# Shaping a minibinder against an anti-sigma factor antagonist

The starting design is a 75-residue minibinder that rests two helices against a mostly helical patch of its target, a bacterial anti-sigma factor antagonist. All structures and binding effects described here are computed, not measured.

Target sequence: MDFKNKKDGDKLVVSVSGRLDAITAQEFDAQCREWLATGDVNVIADLSGLEYISSAGLRSILSAAKQLKGAKGSLTFCNLSGMVEEVFVVSGFAAMFTLHPTLEDALAS

Starting binder: SLARKRELLREILPILEQLMSKFLNGDAGNLGQIRNFIEKIRAFLLDVHAKGVKAFTEKEVYDFYEESKDFLANN

The predicted pose of the binder on its target:
Amino acid sequence: MDFKNKKDGDKLVVSVSGRLDAITAQEFDAQCREWLATGDVNVIADLSGLEYISSAGLRSILSAAKQLKGAKGSLTFCNLSGMVEEVFVVSGFAAMFTLHPTLEDALAS
Amino acid sequence: SLARKRELLREILPILEQLMSKFLNGDAGNLGQIRNFIEKIRAFLLDVHAKGVKAFTEKEVYDFYEESKDFLANN
């Protein structure tokens, strides 16, 4: 699982690639701790490279959303497609989070 | 029937959404229990998505819907 972080104004763009599963969810949790520690609390997760997400991955995303909200920030998503988009719909995330079609749309909001 | 199972599944999703909202916005001492039940609902819904609605009996879906409704009402 790979993360690429890029600051764009007051937003942190986190590009996620590979699989978010029970093993890699711990890496995602560690990333979230680093975001909070540096004060990067307005996060856009670019999921264009994400191939798979499990229940553990969804748990980690929900935990991150709560922590960022507690820090007066936000978590939004972009570039969902295929199975990952279906999982977001089935899991209720599509109704709970702001999902943008593209990174450009997410940055413009 | 298949239609009834699909109707029940549509009713579980709003329950999940309400529980997630309580988790994200709440400071209550039962947040751990709410989070665990959110995961139980998700595991069920993802299982249905992977195996298809026909792999589940109407009773299985109804019983889970009732359990979820009761949990929301008490938490």

On binder helix 1, M20 lies against target G92, F93 and M96, while F23 and L24 cover target L62 and K66. On helix 2, R35 and E39 meet target R59, and R42 reaches target L58, S91 and F93. Farther along, binder L46 and H49 sit by target E86, V87 and V90.

Each round makes its swaps in the running best binder, initially the starting design.

## The contact faces of both helices

Round 1. Is the L45F variant predicted to bind more strongly than the running best?

Prediction: No, far more weakly. Position 45, on helix 2, only grazes target V90 as either leucine or phenylalanine. The contacts do not explain the loss, though the rigid ring may fit poorly within the binder.

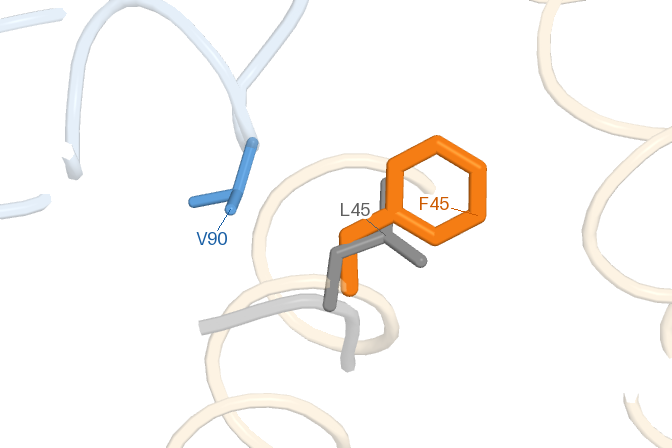
L45F beside target V90, with the old side chain gray, the new one orange and the target blue. Here and below, any dashes link polar atoms that lie close in one sampled model; the discussion ignores those that don't recur across predictions.

Round 2. Does L24A+A43L favor or disfavor modelled binding?

Prediction: It strongly disfavors binding. Binder L24 rests against target L62, A65 and K66, whereas A43, on helix 2, has no lasting contact. The variant cannot be placed reliably. Alanine at 24 may give up useful nonpolar packing, but either swap could be responsible.

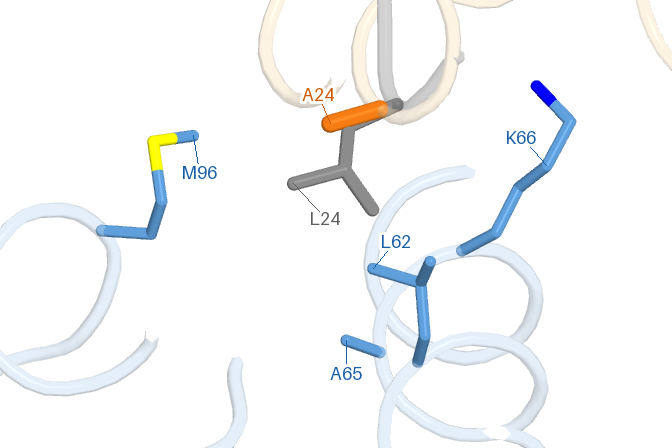
L24A, overlaid on the earlier design's pose, with target L62, A65, K66 and M96.

Round 3. How does L13F+F23N compare with the running best in predicted affinity?

Prediction: It falls far short. On helix 1, L13 just brushes target V90 and G92, while F23 covers target L62 and K66 and hydrogen-bonds to that lysine through its backbone. The variant's pose is uncertain. Trading an aromatic ring for a small polar amide plausibly costs packing, although the swaps are not separated.

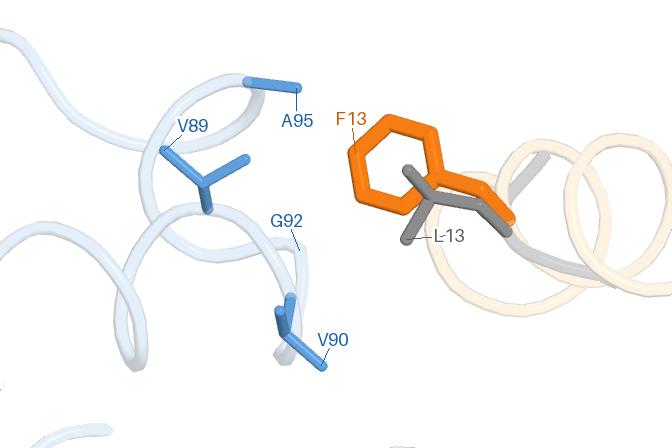
L13F, overlaid on the earlier design's pose, with target V89, V90, G92 and A95.

## Around target R59

Round 4. Which word fits the computed binding of L31A+E39S, stronger or weaker?

Prediction: Weaker. Both swaps lie on helix 2. Alanine at 31 loses a marginal contact with target K66, and serine at 39 hardly reaches target R59, with which glutamate forms a salt bridge. The lost charge pair may matter, but so may the lost leucine. The starting design remains the running best.

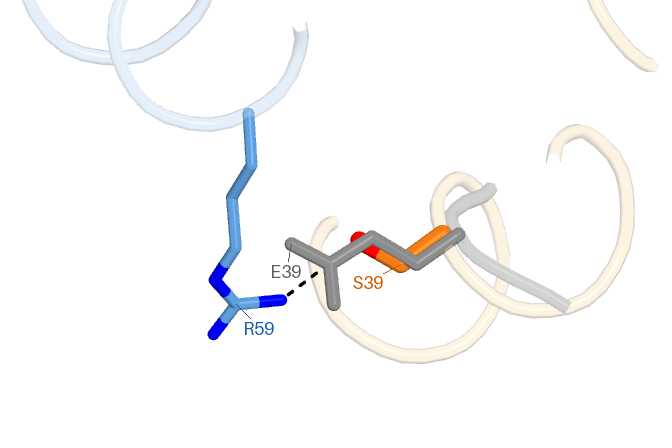
E39S with target R59.

Round 5. Is the R35E variant expected to be a stronger binder than the running best?

Prediction: Yes, stronger. Binder R35 holds a positive charge close to target R59, which is also positive. Glutamate keeps the packing and forms a salt bridge, so the gain probably reflects better-matched charges. Binder M20 also picks up target L62. R35E is carried forward.

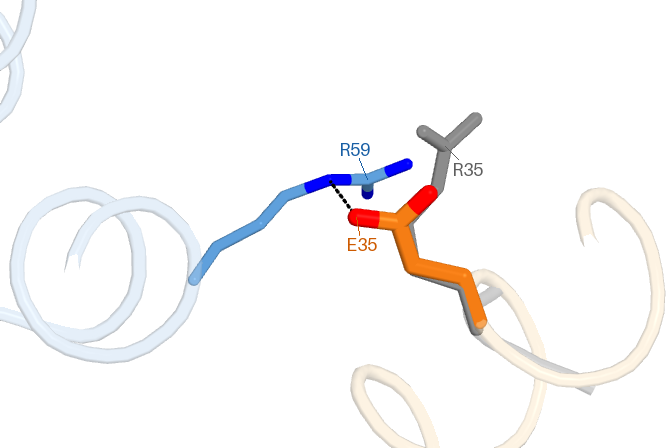
R35E with target R59.

## Helix 2 and the loop beyond it

Round 6. Does V53P help or hinder predicted binding?

Prediction: It does neither. This binder loop position makes no persistent target contact as valine or proline, so restricting its backbone seems to matter little. The swap is not kept.

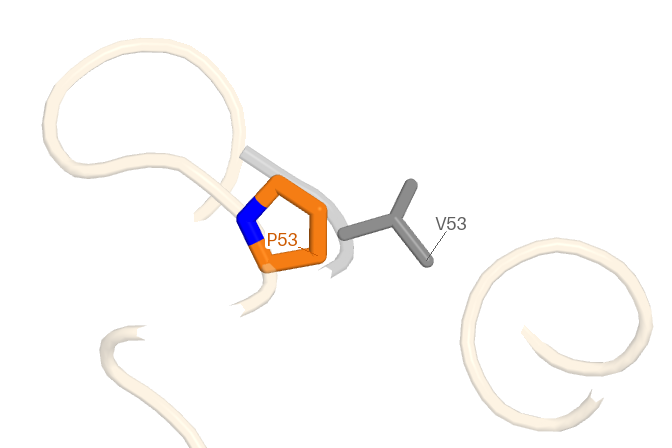
V53P, with no target residue near enough to be drawn.

Round 7. How does the modelled affinity of R42L+K54S compare with that of the running best?

Prediction: It comes out ahead. Leucine at 42 retains arginine's contacts with target L58, S91 and F93 and adds target S55. Binder E39 gains packing against target S55 and A56 and a hydrogen bond to the A56 backbone, while binder E17 leaves target A95.

Removing a charge from this largely nonpolar patch is a plausible cause. Binder loop position 54 has no stable contact before or after, but its contribution cannot be excluded. Both swaps join the running best.

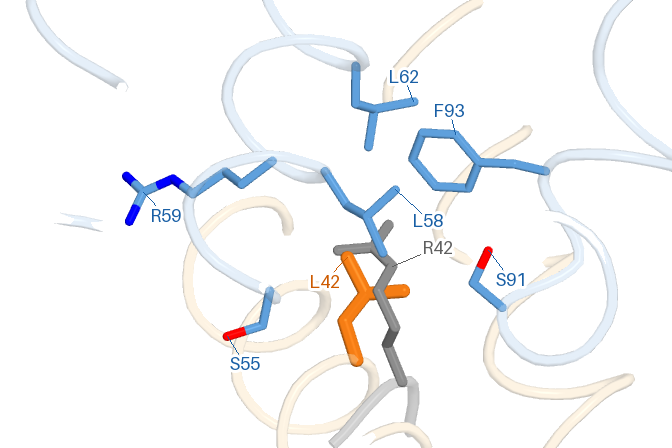
R42L among target S55, L58, R59, L62, S91 and F93.

Round 8. Is computed binding stronger or weaker with L45M+H49K?

Prediction: Neither; about equal. Lysine at 49 replaces histidine's hydrogen bond to target E86 with a salt bridge and extends its packing from target V90 to E86 and V87. Flexible methionine at 45 still only skims V90. An exposed charge pair may be worth little more than the bond it replaces. Neither swap is kept.

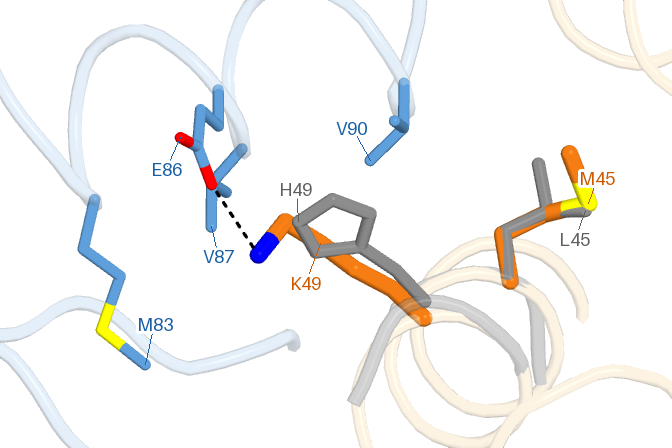
H49K and L45M with target M83, E86, V87 and V90.

## Across the middle of the interface

Round 9. Is L13T+L42Y expected to favor or disfavor binding?

Prediction: It does neither. Tyrosine at 42 meets the same target residues as leucine: S55, L58, S91 and F93. Threonine at 13 loses faint contacts with target V90, S91 and G92. Position 42 apparently has room for a ring, but the running best is unchanged.

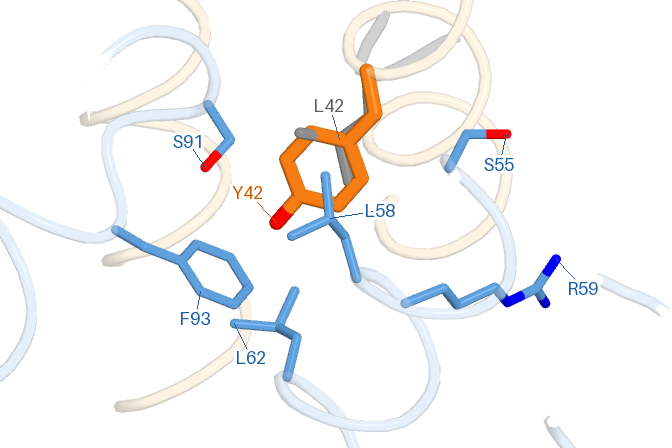
L42Y among target S55, L58, R59, L62, S91 and F93.

Round 10. Where does L24V+L42N stand against the running best in predicted affinity?

Prediction: It matches it closely. Valine at 24 keeps target L62 and trades A65 and K66 for M96. Asparagine at 42 retains only target L58. Tolerance of this small polar residue suggests that round 7 owes more to removing arginine than to leucine's packing. Neither swap is carried forward.

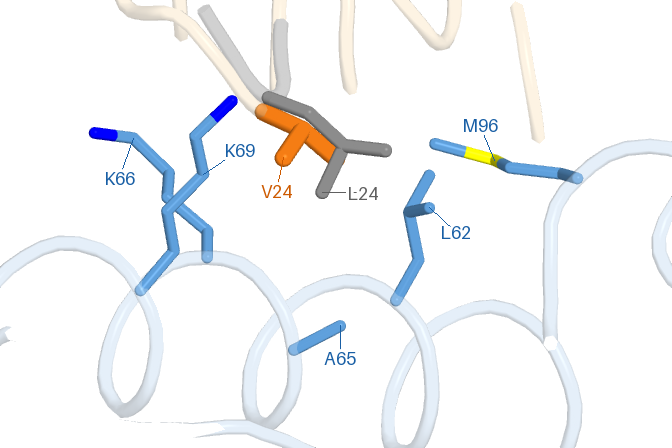
L24V with target L62, A65, K66, K69 and M96.

Round 11. Stronger or weaker: which describes the modelled binding of E35Q+E39S?

Prediction: Neither; about the same. Both salt bridges to target R59 disappear, as do position 39's contacts with target S55 and A56. However, binder Q35 still leans on R59, and binder S39 hydrogen-bonds to it.

Neutral polar partners seem sufficient, suggesting that round 5 mainly relieves repulsion. The loss in round 4 may then reflect L31A, or a need for E39 while binder R35 is present. The running best keeps both glutamates.

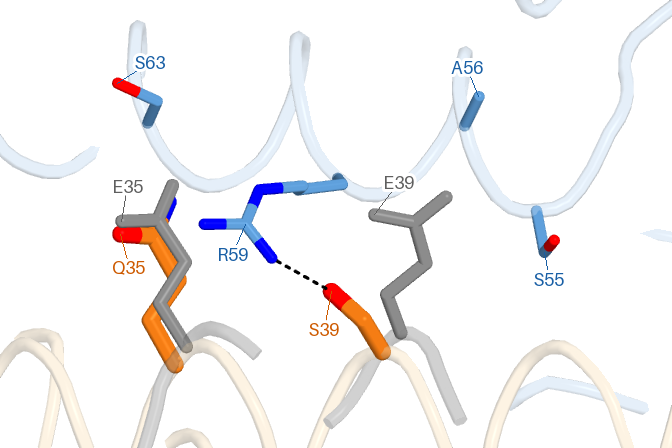
E39S and E35Q with target S55, A56, R59 and S63.

## Along helix 1

Round 12. Is the L16A variant predicted to be a stronger binder than the running best?

Prediction: No, equivalent. Leucine makes only glancing contact with target S91, and alanine has no steady partner, so there seems little to lose. Binder L16 stays.

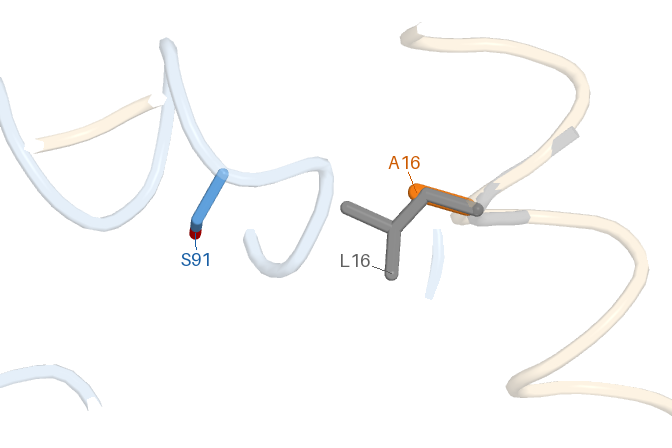
L16A with target S91.

Round 13. Does M20V favor or disfavor computed binding?

Prediction: It does neither. The shorter valine keeps target L62 and M96 but loses G92 and F93. Binder L16 gains target M96, perhaps compensating, while binder L24 loses target L62. The swap is set aside.

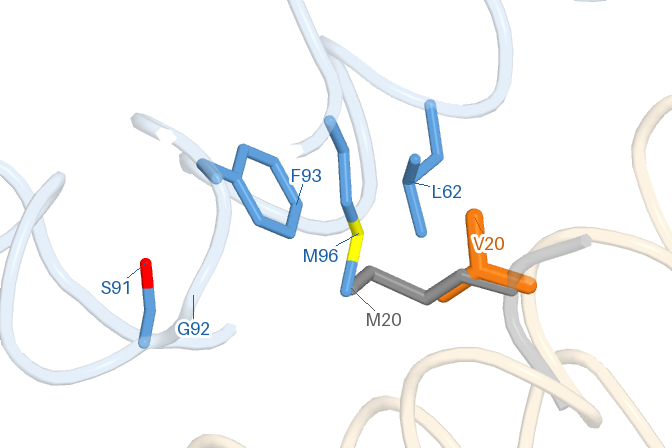
M20V with target L62, S91, G92, F93 and M96.

Round 14. How does N25V compare with the running best in expected affinity?

Prediction: The two are closely matched. In the running best, asparagine just brushes target K69, and valine is similarly marginal against target K66 and K69. Neither appears to contribute much, and binder N25 stays.

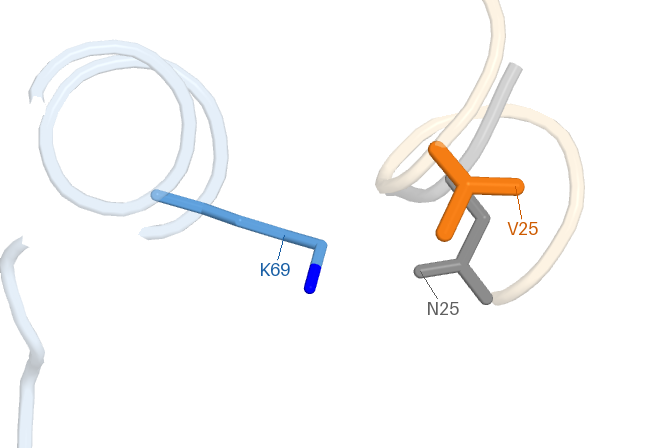
N25V with target K69.

## Near target S55 and V90

Round 15. Does A43N make predicted binding stronger or weaker?

Prediction: Neither; about equal. On helix 2, asparagine turns alanine's slight contact with target S55 into a hydrogen bond. Binder E39 meanwhile loses its bond to the backbone of target A56, so the changes may cancel. The swap is not kept.

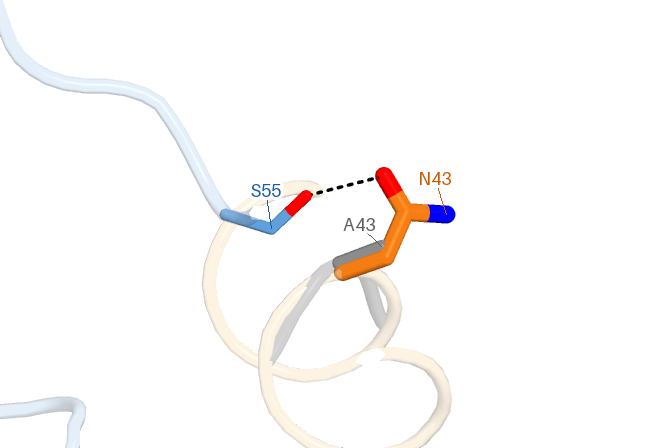
A43N with target S55.

Round 16. Is L13I+E39W modelled as a stronger binder than the running best?

Prediction: No, equivalent. Tryptophan at 39 covers target S55, A56 and R59, as glutamate does, but exchanges the salt bridge and backbone bond for a hydrogen bond to S55. Its broad ring may offset the lost charge. Isoleucine at 13 only grazes target V90. The running best stands.

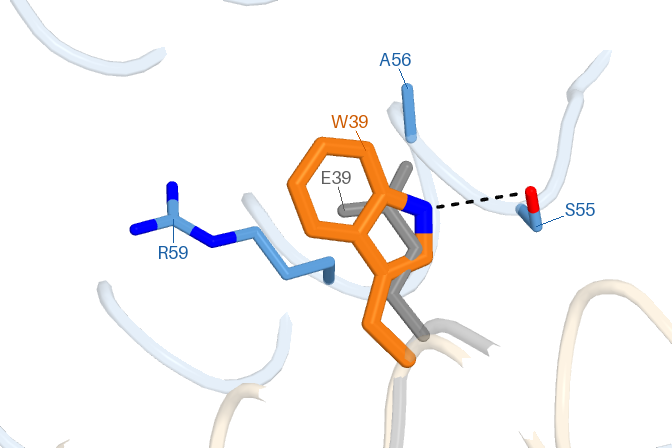
E39W with target S55, A56 and R59.

Round 17. Does L13Y help or hinder expected binding?

Prediction: It does neither, and is not kept. Where leucine skims target V90, S91 and G92, tyrosine settles against V90 and hydrogen-bonds to its backbone. A bond at this edge may merely replace one with water. Tolerance of a ring here also points to F23N as the likelier cause of the loss in round 3.

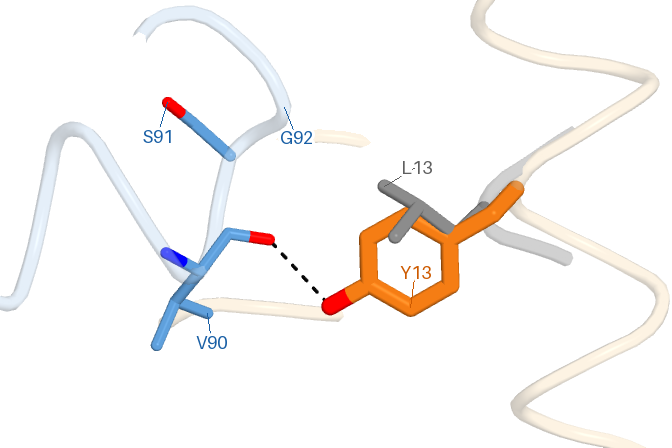
L13Y with target V90, S91 and G92.

## The whole interface

The best design overall comes from round 7 and carries R35E+R42L+K54S. It is predicted to bind far better than the start, with a confidently modelled interface.

Final binder: SLARKRELLREILPILEQLMSKFLNGDAGNLGQIENFIEKILAFLLDVHAKGVSAFTEKEVYDFYEESKDFLANN

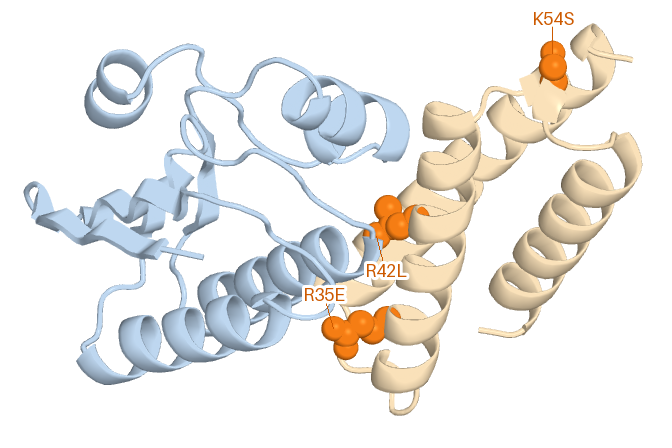
The final complex, with the target pale blue, the binder pale orange and side chains that differ from the start as orange spheres.

The predictions favor nonpolar side chains at binder positions 20, 23, 24 and 38 around target L62, with binder L46 against target L58 and V87. Valine is tolerated at 20 and, in a paired swap, at 24. The roles of I38 and L46 rest on contacts alone. At binder position 49, histidine or lysine can partner target E86.

Opposite target R59, they favor glutamate at 35, with glutamine also appearing acceptable. Once the arginine at 35 is gone, variants with glutamate, serine or tryptophan at 39 fare alike. At 42, facing target L58 and F93, they favor an uncharged side chain, with latitude in size.

The predictions argue against arginine at 35, probably arginine at 42, and phenylalanine at 45. The pairs L24A+A43L, L13F+F23N and L31A+E39S are also best avoided. Overall, they favor preserving the nonpolar contact face and keeping positive charge away from target R59, while extra hydrogen bonds at the edges bring no clear gain.